This target is a bacterial protein, or one domain of it, annotated as the DNA-binding domain of a methylated-DNA-[protein]-cysteine S-methyltransferase, a family best known for repairing alkylated DNA. The binder is a nanobody of 116 residues. Every structure and every binding effect described here was computed; nothing was measured in a laboratory.

Target sequence: MSFSSAVIDIVRSIPRGSVASYGQIAIMAGNPRGARGVVWILRSSSRKYDLPWHRVLRVDGCIALRSGDGREEQISLLEAEGVPAPAGRVDMLTYRWNPRKMQNS

Starting nanobody sequence: EVQLVESGGGLVQAGGSLRLFCAASGFTFSDAILAWLRQAPGKRREWVALILKRGTTFYADSVKDRFTISRDNAKNTVSLQMNSLKPEDTAIYFCARTTSNSDYLWGQGTQVTVSS

This is the structural model for those sequences.
């Protein structure tokens, strides 16, 4: 499976109401240093594959997009899913997707 | 009604192989992320293997290269091929689907016992 195909499958699989970081997706797709590749794939392929690009953030929970360049749209989409993004920052402790971990200790 | 029904468990000698099956119904199978979980005696339930909507797979380190998860969207089944079994693989194995972030809905489980 190619890096691009894996990234697309991973991003498509992020559940509504959850988020993931660019680095997390790169690690899952088999290239830990591939975070910039994830950004490029999302930019080039999100419309074609109808990907939930809005669920992908920086590791600190900050939206990477600038005002007027999709930031406001991303905030709106996240909040519609029940994910608060005040000042463009998501609480990653609460909302980061952990498909390989059971919830509840 | 959502149902996940596991089968294929049993007693096997160490070094042997076993294939588990899970029949799923009551949801759109092709849209689901499927998993196998296990619970050994006296231990917490742990994640074993995961398969995404388009077939990308992930494995716990303890089973990597020995276990293979696969799905058949036409038959609404997920399976787990378990090779090179060890006594520490003894557990109840559960077929599961994700319902939200980190939440699973799992079946009744099937017992796998690996003897020395």
């Amino acid at each position: 499976m190619s890096f691009s195909s894996a990234v697309i499958d991973i991003v498509r699989s992020i559940p509504r109401g959850s988020v993931a970081s660019y680095g997390q997706i790169a690690i899952m797709a088999g290239n830990p240093r591939g975070a910039r590749g994830v950004v490029w794939i999302l930019r080039s392929s999100s419309r074609k594959y109808d990907l939930p690009w809005h669920r992908v953030l920086r590791v600190d929970g900050c939206i990477a997009l600038r005002s007027g360049d999709g930031r406001e749209e991303q905030i709106s989409l996240l909040e519609a899913e029940g994910v608060p993004a005040p000042a463009g920052r998501v609480d990653m402790l609460t909302y980061r997707w952990n498909p390989r971990k059971m919830q509840n200790s | 009604e959502v149902q996940l029904v596991e089968s294929g468990g049993g007693l096997v000698q160490a070094g042997g192989s076993l294939r588990l099956f899970c029949a799923a119904s009551g949801f759109t199978f092709s849209d689901a992320i499927l998993a196998w979980l296990r619970q050994a005696p006296g231990k917490r339930r742990e994640w074993v293997a995961l398969i995404l909507k388009r077939g990308t797979t992930f494995y716990a380190d303890s089973v990597k290269d020995r276990f293979t998860i696969s799905r058949d969207n036409a038959k609404n089944t997920v399976s787990l091929q378990m090779n090179s079994l060890k006594p520490e693989d003894t557990a109840i194995y559960f077929c599961a689907r994700t319902t939200s972030n980190s939440d699973y809905l799992w079946g009744q489980g099937t017992q796998v016992t690996v003897s020395s």

The site joins a helical face (Ala6, Asp9, Ile10, Arg12, Ser13, Met28, Ala29) to loops containing Met1, Pro15 to Ser18, Trp97 and Pro99 to Gln103. It is greasy in places, rich in basic residues, and has an acid at Asp9. In the starting model, the nanobody's CDR2 lay along the helices, while its CDR3 and several framework residues met the loops. Residues are numbered sequentially along each chain. Each trial altered the parent sequence, meaning the best design up to that point, and a variant became the new parent only if it was predicted to be better.

## Trial 1: positions 50 and 101

The replacements were leucine 50 to methionine in CDR2 and asparagine 101 to valine in CDR3. Together they made a poorer predicted binder, and the parent sequence stayed. Met50 still packed against the target's Pro99, as Leu50 had. Asn101 had skimmed a stretch from Thr94 to Asn98 as well as Ser18; Val101 reached only Ser18 and Thr94. Valine's lack of a polar amide may have mattered, though the pair was not separated.

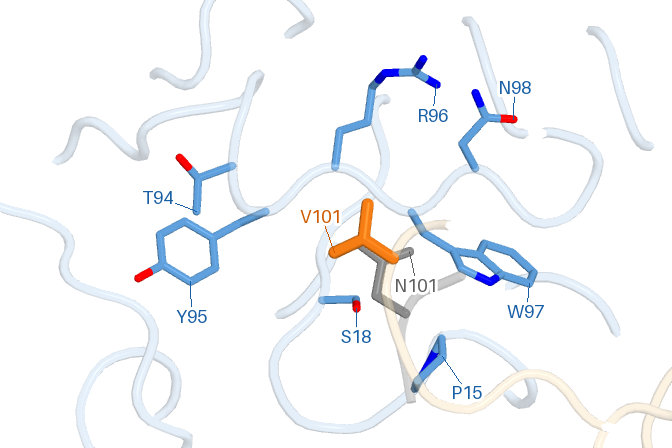
Asparagine 101 to valine near target residues Ser18, Thr94 and Trp97, with the old side chain in gray, the new one in orange and the target in blue. Dashes in these pictures mark polar contacts in a single prediction; the text counts only contacts that most of the models share.

## Trial 2: positions 100 and 101

Serine 100 to aspartate was paired with tyrosine in place of asparagine 101, both in CDR3. The variant was predicted to bind far more weakly and was dropped. Ser100 had made no steady contact with the target, and Asn101 only light ones. The model gave no reliable placement for the variant, so its contacts cannot explain the result. Tyrosine's bulk in a lightly filled spot is one possible cause.

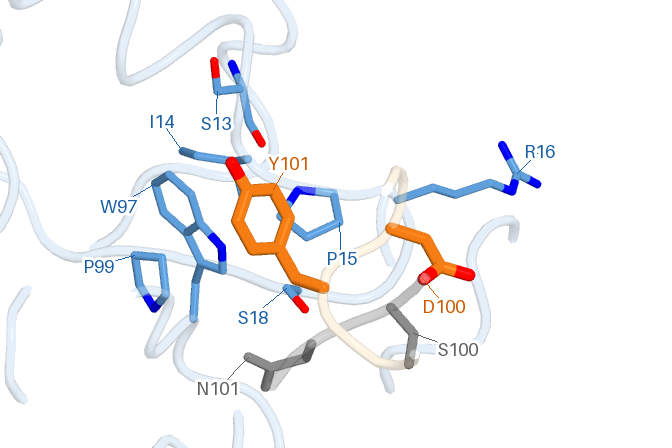
Serine 100 to aspartate and asparagine 101 to tyrosine, laid onto the earlier pose near Pro15, Ser18 and Trp97.

## Trial 3: positions 101 and 104

Here asparagine 101 became leucine and tyrosine 104, also in CDR3, became isoleucine. The modelled interface deteriorated greatly, and the parent sequence was kept. Leu101 gained packing on Trp97, and Ile104 kept Tyr104's packing on Met102. However, the hydrogen bond from the Tyr104 side chain to the backbone of Pro99 was gone, as was one from the binder's Ser102 to the backbone of Asn98. Isoleucine cannot form such a side-chain bond, which may be part of the cost.

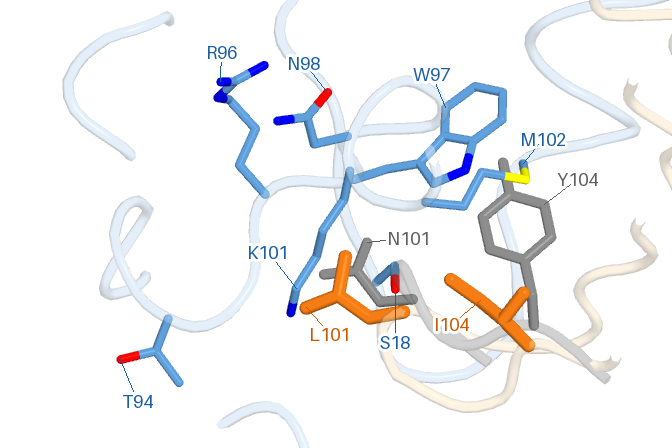
Asparagine 101 to leucine and tyrosine 104 to isoleucine beside Trp97, Asn98 and Met102.

## Trial 4: positions 58 and 101

Phenylalanine 58 to leucine in CDR2 was tried with asparagine 101 to serine. The predicted effect was strongly negative, and neither replacement was kept. Phe58 had packed on Ile10, Met28 and Arg100, whereas Leu58 held only Met28. Ser101 lightly touched Pro15 and Gln103 instead of its former neighbors, and the binder's Lys53 lost its hydrogen bond to the backbone of Arg12. Leucine's smaller, non-aromatic side chain plausibly covered less of the site.

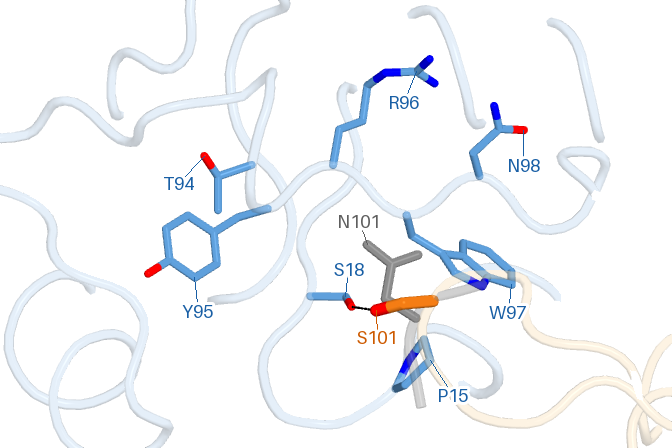
Asparagine 101 to serine near Pro15, Ser18 and Trp97.

## Trial 5: positions 98 and 104

Threonine 98 to glutamine, in CDR3, accompanied tyrosine 104 to isoleucine. This was a better predicted binder, and it became the parent sequence. Thr98 had made no steady contact, but Gln98 hydrogen-bonded to Trp97. Ile104 packed on Met102 and Gln103, although the bonds from Tyr104 to Pro99 and from Ser102 to Asn98 were lost. Glutamine's longer polar side chain may have helped offset those losses. Isoleucine 104 had also appeared in Trial 3, so its effect evidently depended on its partner.

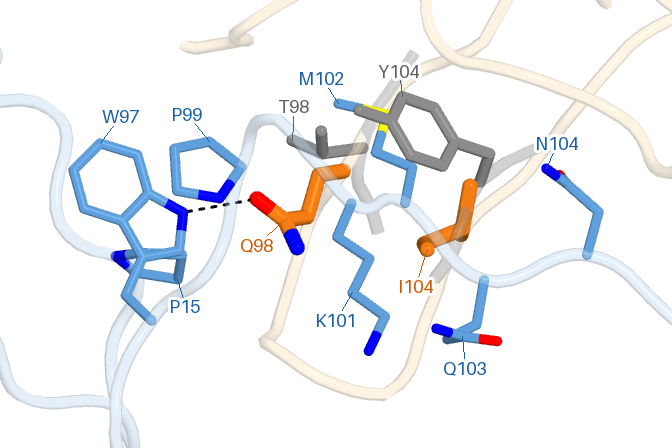
Threonine 98 to glutamine and tyrosine 104 to isoleucine near Trp97, Met102 and Gln103.

## Trial 6: positions 52 and 53

In CDR2, leucine 52 became arginine and lysine 53 became leucine. The pair was computed to be highly unfavorable, so the parent sequence stood. Leu52 had packed among Asp9, Ile10, Ser13 and Trp97, while Lys53 had packed on Ser13 and bonded to the backbone of Arg12. The variant's placement was too uncertain to read. A charged side chain probably suits Leu52's largely greasy surroundings poorly, and leucine cannot replace lysine's polar bond.

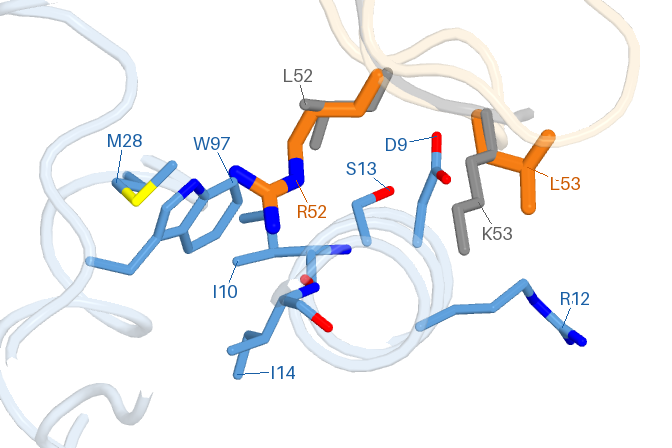
Leucine 52 to arginine and lysine 53 to leucine, laid onto the earlier pose near Asp9, Ile10, Arg12 and Ser13.

## Trial 7: positions 58 and 104

Phenylalanine 58 to isoleucine and isoleucine 104 to leucine were combined. The variant was predicted to bind more weakly and was not carried forward. Ile58 kept packing on Met28 but lost Ile10 and Arg100; Leu104 kept Met102 but lost Gln103. The loss of Phe58's broad aromatic face offers a likely partial explanation.

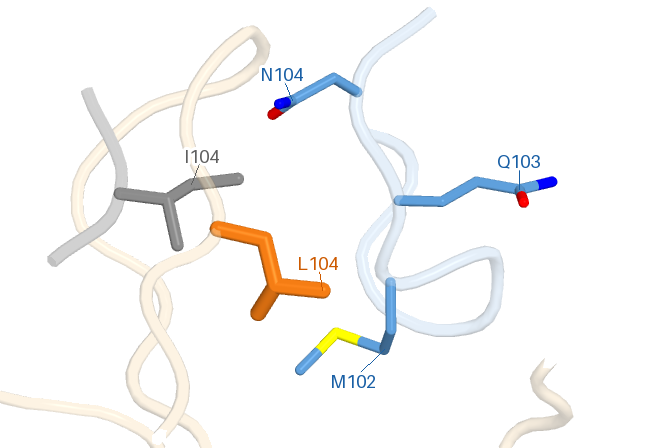
Isoleucine 104 to leucine beside Met102 and Gln103.

## Trial 8: positions 98 and 99

Glutamine 98 to aspartate was joined by threonine 99 to arginine, both in CDR3. The modelled interface became far worse, and the parent sequence remained. Gln98 had hydrogen-bonded to Trp97, and Thr99 had only grazed Pro15. No trustworthy arrangement emerged for the replacements. Aspartate is shorter than glutamine and charged, so it may not have been able to stand in for it.

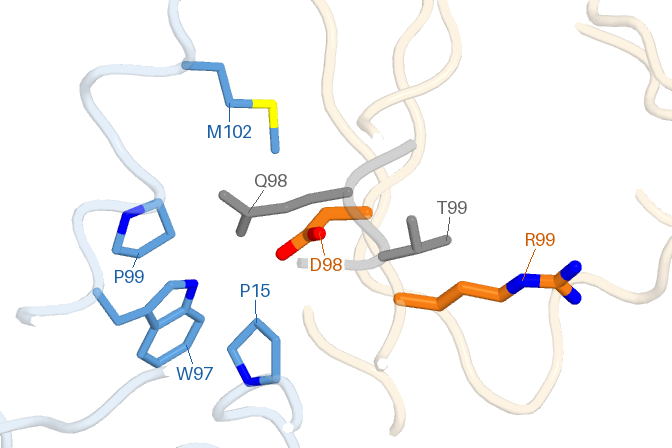
Glutamine 98 to aspartate and threonine 99 to arginine, laid onto the earlier pose near Pro15 and Trp97.

## Trial 9: positions 58 and 104

Phenylalanine 58 to tyrosine was tried with isoleucine 104 to tryptophan. The predicted effect was positive, and the pair entered the parent sequence. Tyr58 gave up packing on Ile10 and Arg100 but kept Met28 and added a side-chain hydrogen bond to its backbone. Trp104 packed on Pro99 and Met102 and bonded to the backbone of Lys101. Both new side chains combine an aromatic ring with a polar group, which likely suits this mixed surface.

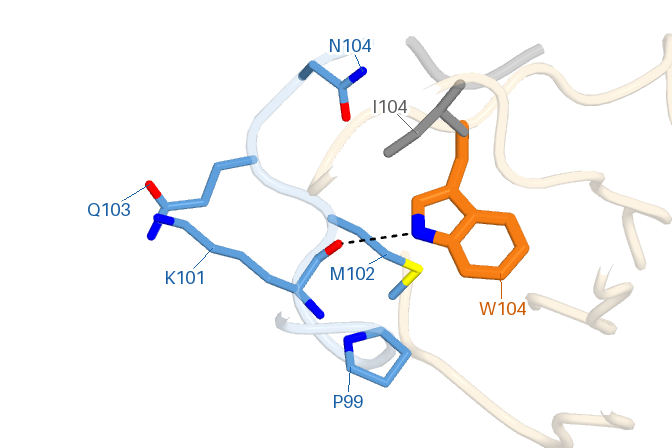
Isoleucine 104 to tryptophan near Pro99, Lys101 and Met102.

## Trial 10: positions 58 and 102

Glutamate replaced both tyrosine 58 and serine 102, the latter in CDR3. The result was a far poorer predicted binder, and it was set aside. Tyr58 had packed on and bonded to Met28, while Ser102 had lightly met Asn98 and Lys101. The new contacts could not be read with confidence. Putting a charge against greasy Met28 was probably unfavorable.

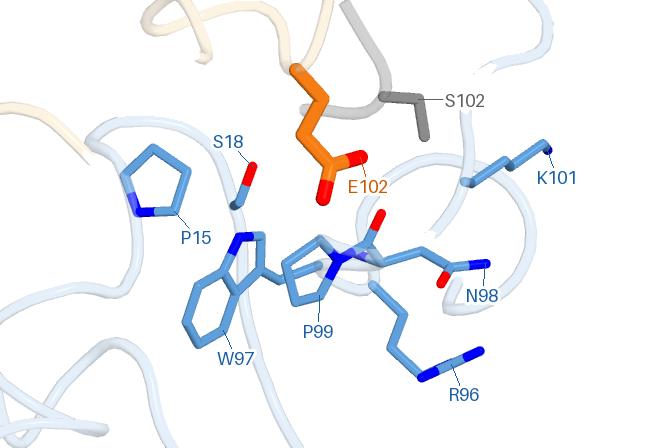
Serine 102 to glutamate, laid onto the earlier pose near Asn98 and Lys101.

## Trial 11: positions 59 and 101

Tyrosine 59 to glycine, at the end of CDR2, was paired with asparagine 101 to threonine. These replacements were computed to be unfavorable, and the parent sequence was retained. Tyr59 had only brushed Arg100, and Asn101 had brushed Pro15 and Ser18; neither new residue kept a steady contact. Glycine has no side chain with which to reach the target, a plausible but small part of the loss.

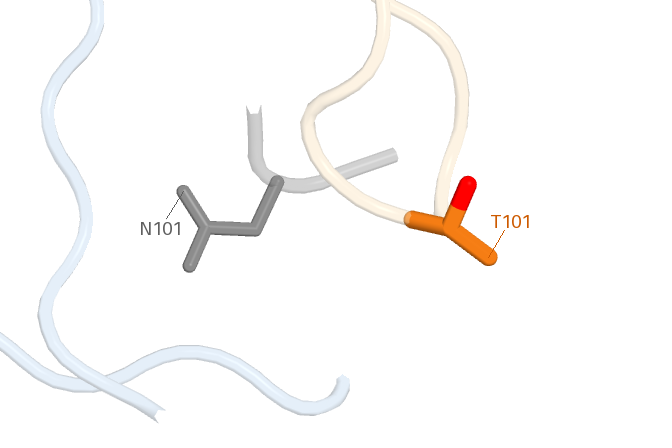
Asparagine 101 to threonine, with the old binder laid onto the new pose and no target residue close enough to be drawn.

## Trial 12: positions 56 and 58

Two CDR2 residues changed: threonine 56 to valine and tyrosine 58 to methionine. The pair was predicted to bind far more weakly and was rejected. Val56 kept its backbone bond to Asp9 and gained packing on Ala6 and Ile10, yet lost the side-chain bond to Asp9. Met58 packed on Met28 and Arg100 without Tyr58's hydrogen bond. Added greasy contact apparently did not repay the lost polar ones.

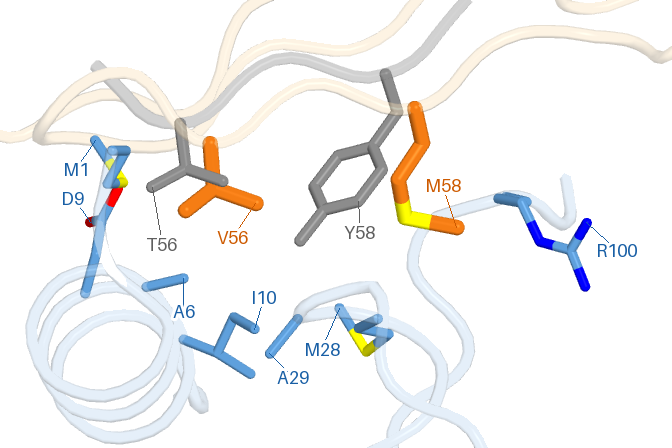
Threonine 56 to valine and tyrosine 58 to methionine near Asp9, Ile10, Met28 and Arg100.

## Trial 13: positions 52 and 59

Leucine 52 to serine accompanied tyrosine 59 to glycine. The modelled interface deteriorated severely, leaving the parent sequence in place. Leu52 had packed on Asp9, Ile10 and Ser13; Ser52 found no steady contact. The whole binder also settled in a different pose, with Gly59 grazing Glu72. Serine is small and polar, and probably could not fill leucine's place.

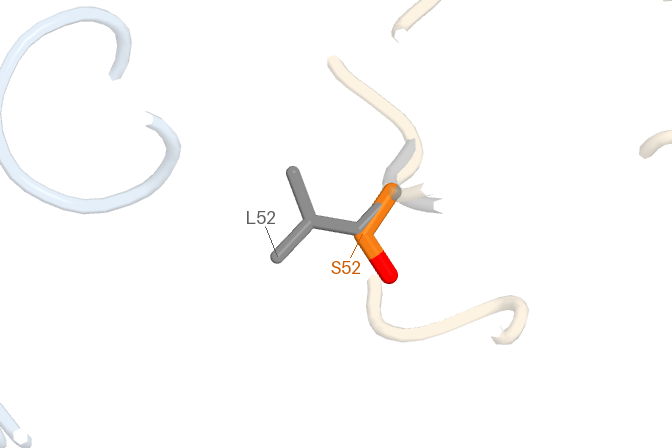
Leucine 52 to serine, with the old binder laid onto the new pose and no target residue close enough to be drawn.

## Trial 14: positions 59 and 98

Tyrosine 59 to tryptophan was combined with glutamine 98 to arginine. The predicted effect was heavily negative, and the parent sequence was unchanged. Tyr59 had touched Arg100 lightly, and Gln98 had bonded to Trp97. The variant could not be placed reliably. Glutamine's neutral amide may matter at position 98, since neither an acid nor a base served there in the pairs tried.

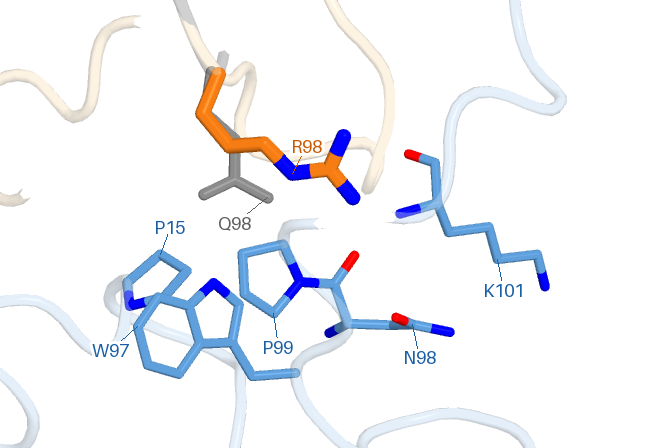
Glutamine 98 to arginine, laid onto the earlier pose near Trp97, Pro99 and Lys101.

## Trial 15: positions 52 and 58

Leucine 52 became tyrosine, and tyrosine 58 became leucine. This was a much poorer predicted binder and was discarded. The parent had Leu52 against Asp9, Ile10 and Ser13, with Tyr58 packed on and bonded to Met28; the variant's contacts were too uncertain to interpret. Tyrosine may be too bulky for leucine's position.

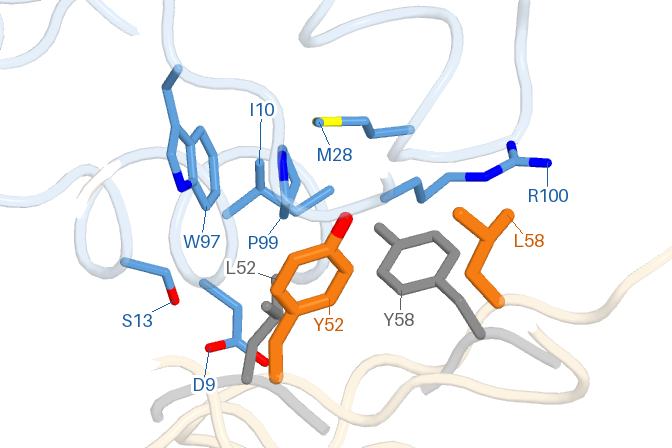
Leucine 52 to tyrosine and tyrosine 58 to leucine near Asp9, Ile10, Ser13 and Met28.

## Trial 16: positions 50 and 103

Leucine 50 to valine was paired with aspartate 103 to tyrosine in CDR3. The variant was predicted to bind more weakly, so the parent sequence stayed. Val50 only skimmed Pro99 and Arg100, where Leu50 had packed on Pro99. By contrast, the binder's Tyr103 gained packing on the target's Gln103, and the backbone of Trp104 bonded to that same residue. Valine's shorter side chain may have cost more than these contacts returned.

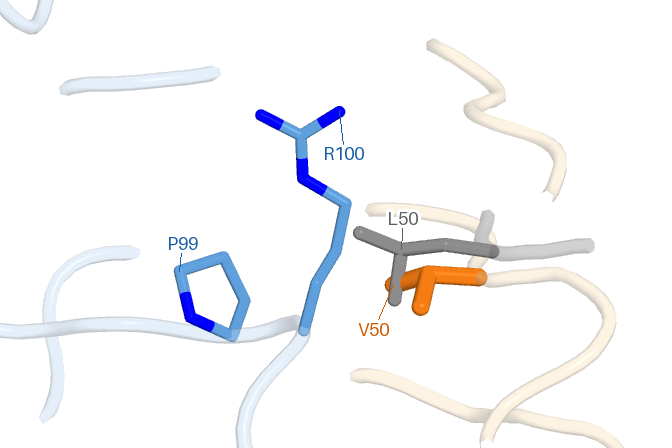
Leucine 50 to valine beside Pro99 and Arg100.

## Trial 17: positions 54 and 103

Arginine 54 to glycine, in CDR2, joined aspartate 103 to leucine. Together they were computed to be favorable, and they entered the parent sequence. Arg54 had sat close to Arg12, a like charge; Gly54 removed that charge while keeping the backbone bond to Asp9. Leu103 packed on the target's Gln103, and Trp104 gained a backbone bond to it. Relief of repulsion is a reasonable partial explanation, but the two replacements were not tested apart.

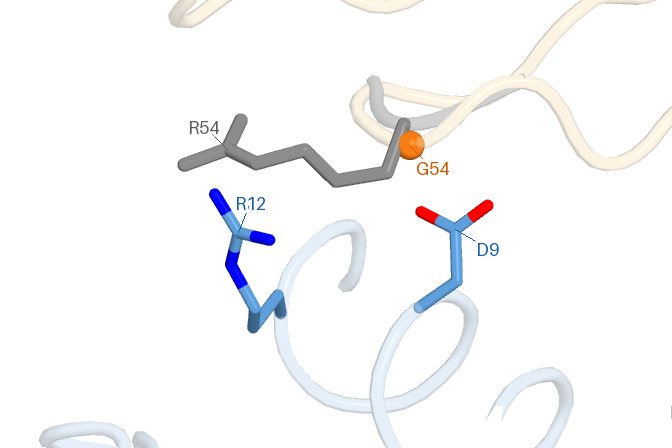
Arginine 54 to glycine near Asp9 and Arg12.

## Trial 18: positions 52 and 102

Serine replaced leucine 52, and phenylalanine replaced serine 102. The predicted interface was far worse, and the parent sequence was kept. Leu52's packing on Asp9, Ile10 and Ser13 and Ser102's hydrogen bond to Ser18 were both at stake, but the variant had no dependable pose. Phenylalanine is bulky and cannot make serine's side-chain bond, which may have contributed.

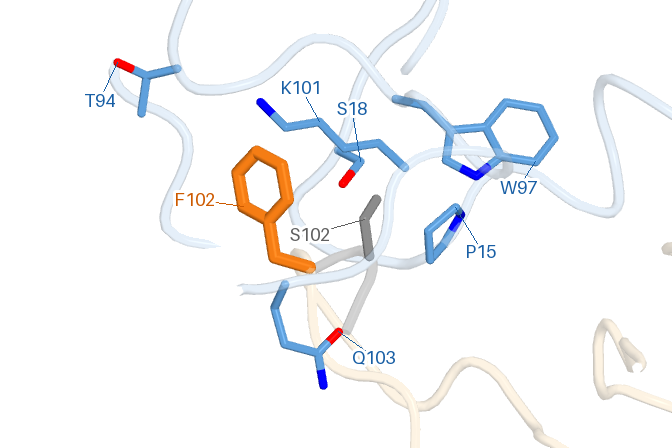
Serine 102 to phenylalanine, laid onto the earlier pose near Ser18, Trp97 and Lys101.

## Trial 19: positions 55 and 58

Glycine 55 to serine, in CDR2, was tried with tyrosine 58 to leucine. The pair was predicted to bind far more weakly and was not adopted. Ser55 preserved the backbone bond to Asp9. Leu58 packed on Met28 and Arg100 but lost Tyr58's bond to the backbone of Met28. Backbone bonds from Asn101 to Arg16 and from Trp104 to Gln103 also vanished. Losing tyrosine's ring and hydroxyl is a likely contributor.

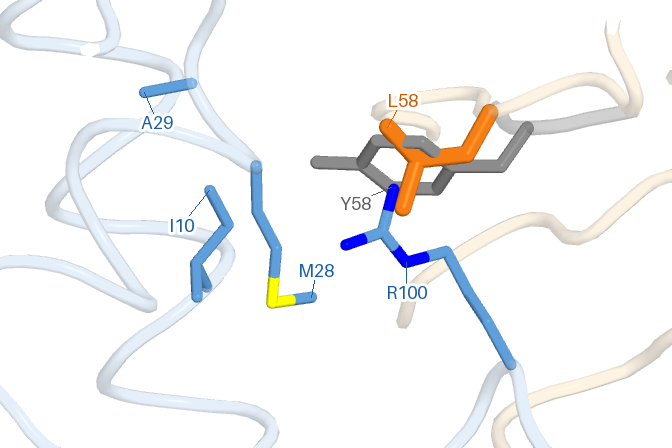
Tyrosine 58 to leucine near Ile10, Met28 and Arg100.

## The best design

The design from Trial 17 remained the best overall and was a far better predicted binder than the starting nanobody. It carried glycine 54, tyrosine 58, glutamine 98, leucine 103 and tryptophan 104.

Final nanobody sequence: EVQLVESGGGLVQAGGSLRLFCAASGFTFSDAILAWLRQAPGKRREWVALILKGGTTYYADSVKDRFTISRDNAKNTVSLQMNSLKPEDTAIYFCARQTSNSLWLWGQGTQVTVSS

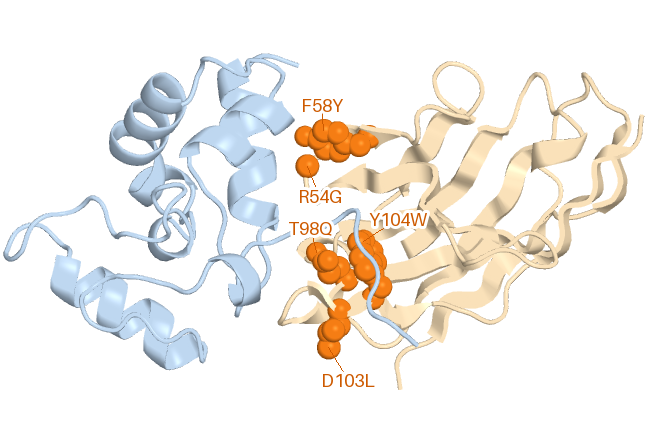
The complete final complex, with the target in pale blue, the binder in pale orange and the side chains that differ from the start as orange spheres.

## What this target wants from a binder

The predictions favored a CDR2 that combined greasy and polar contacts along the helices. Leucine was best at position 52, packed by Ile10 and Ser13; arginine, serine and tyrosine all fared far worse there, though always with a partner change. Position 58 favored an aromatic residue, with tyrosine in the best design; leucine, isoleucine, methionine and glutamate all appeared in losing pairs. Threonine 56 could bond to Asp9 through both backbone and side chain, and glycine 54 kept a backbone bond without placing another positive charge near Arg12.

In CDR3, the predictions favored glutamine 98 beside Trp97, leucine 103 against the target's Gln103, and tryptophan 104 over Pro99 and Met102. Asparagine 101 and small, polar serine 102 were best left alone, as was leucine 50 against Pro99. What to avoid, on this evidence, is charge at positions 52, 58 and 98, bulk at 102, and extra positive charge near Arg12. Because every trial changed two residues, these remain preferences inferred from pairs, not proven effects of single side chains.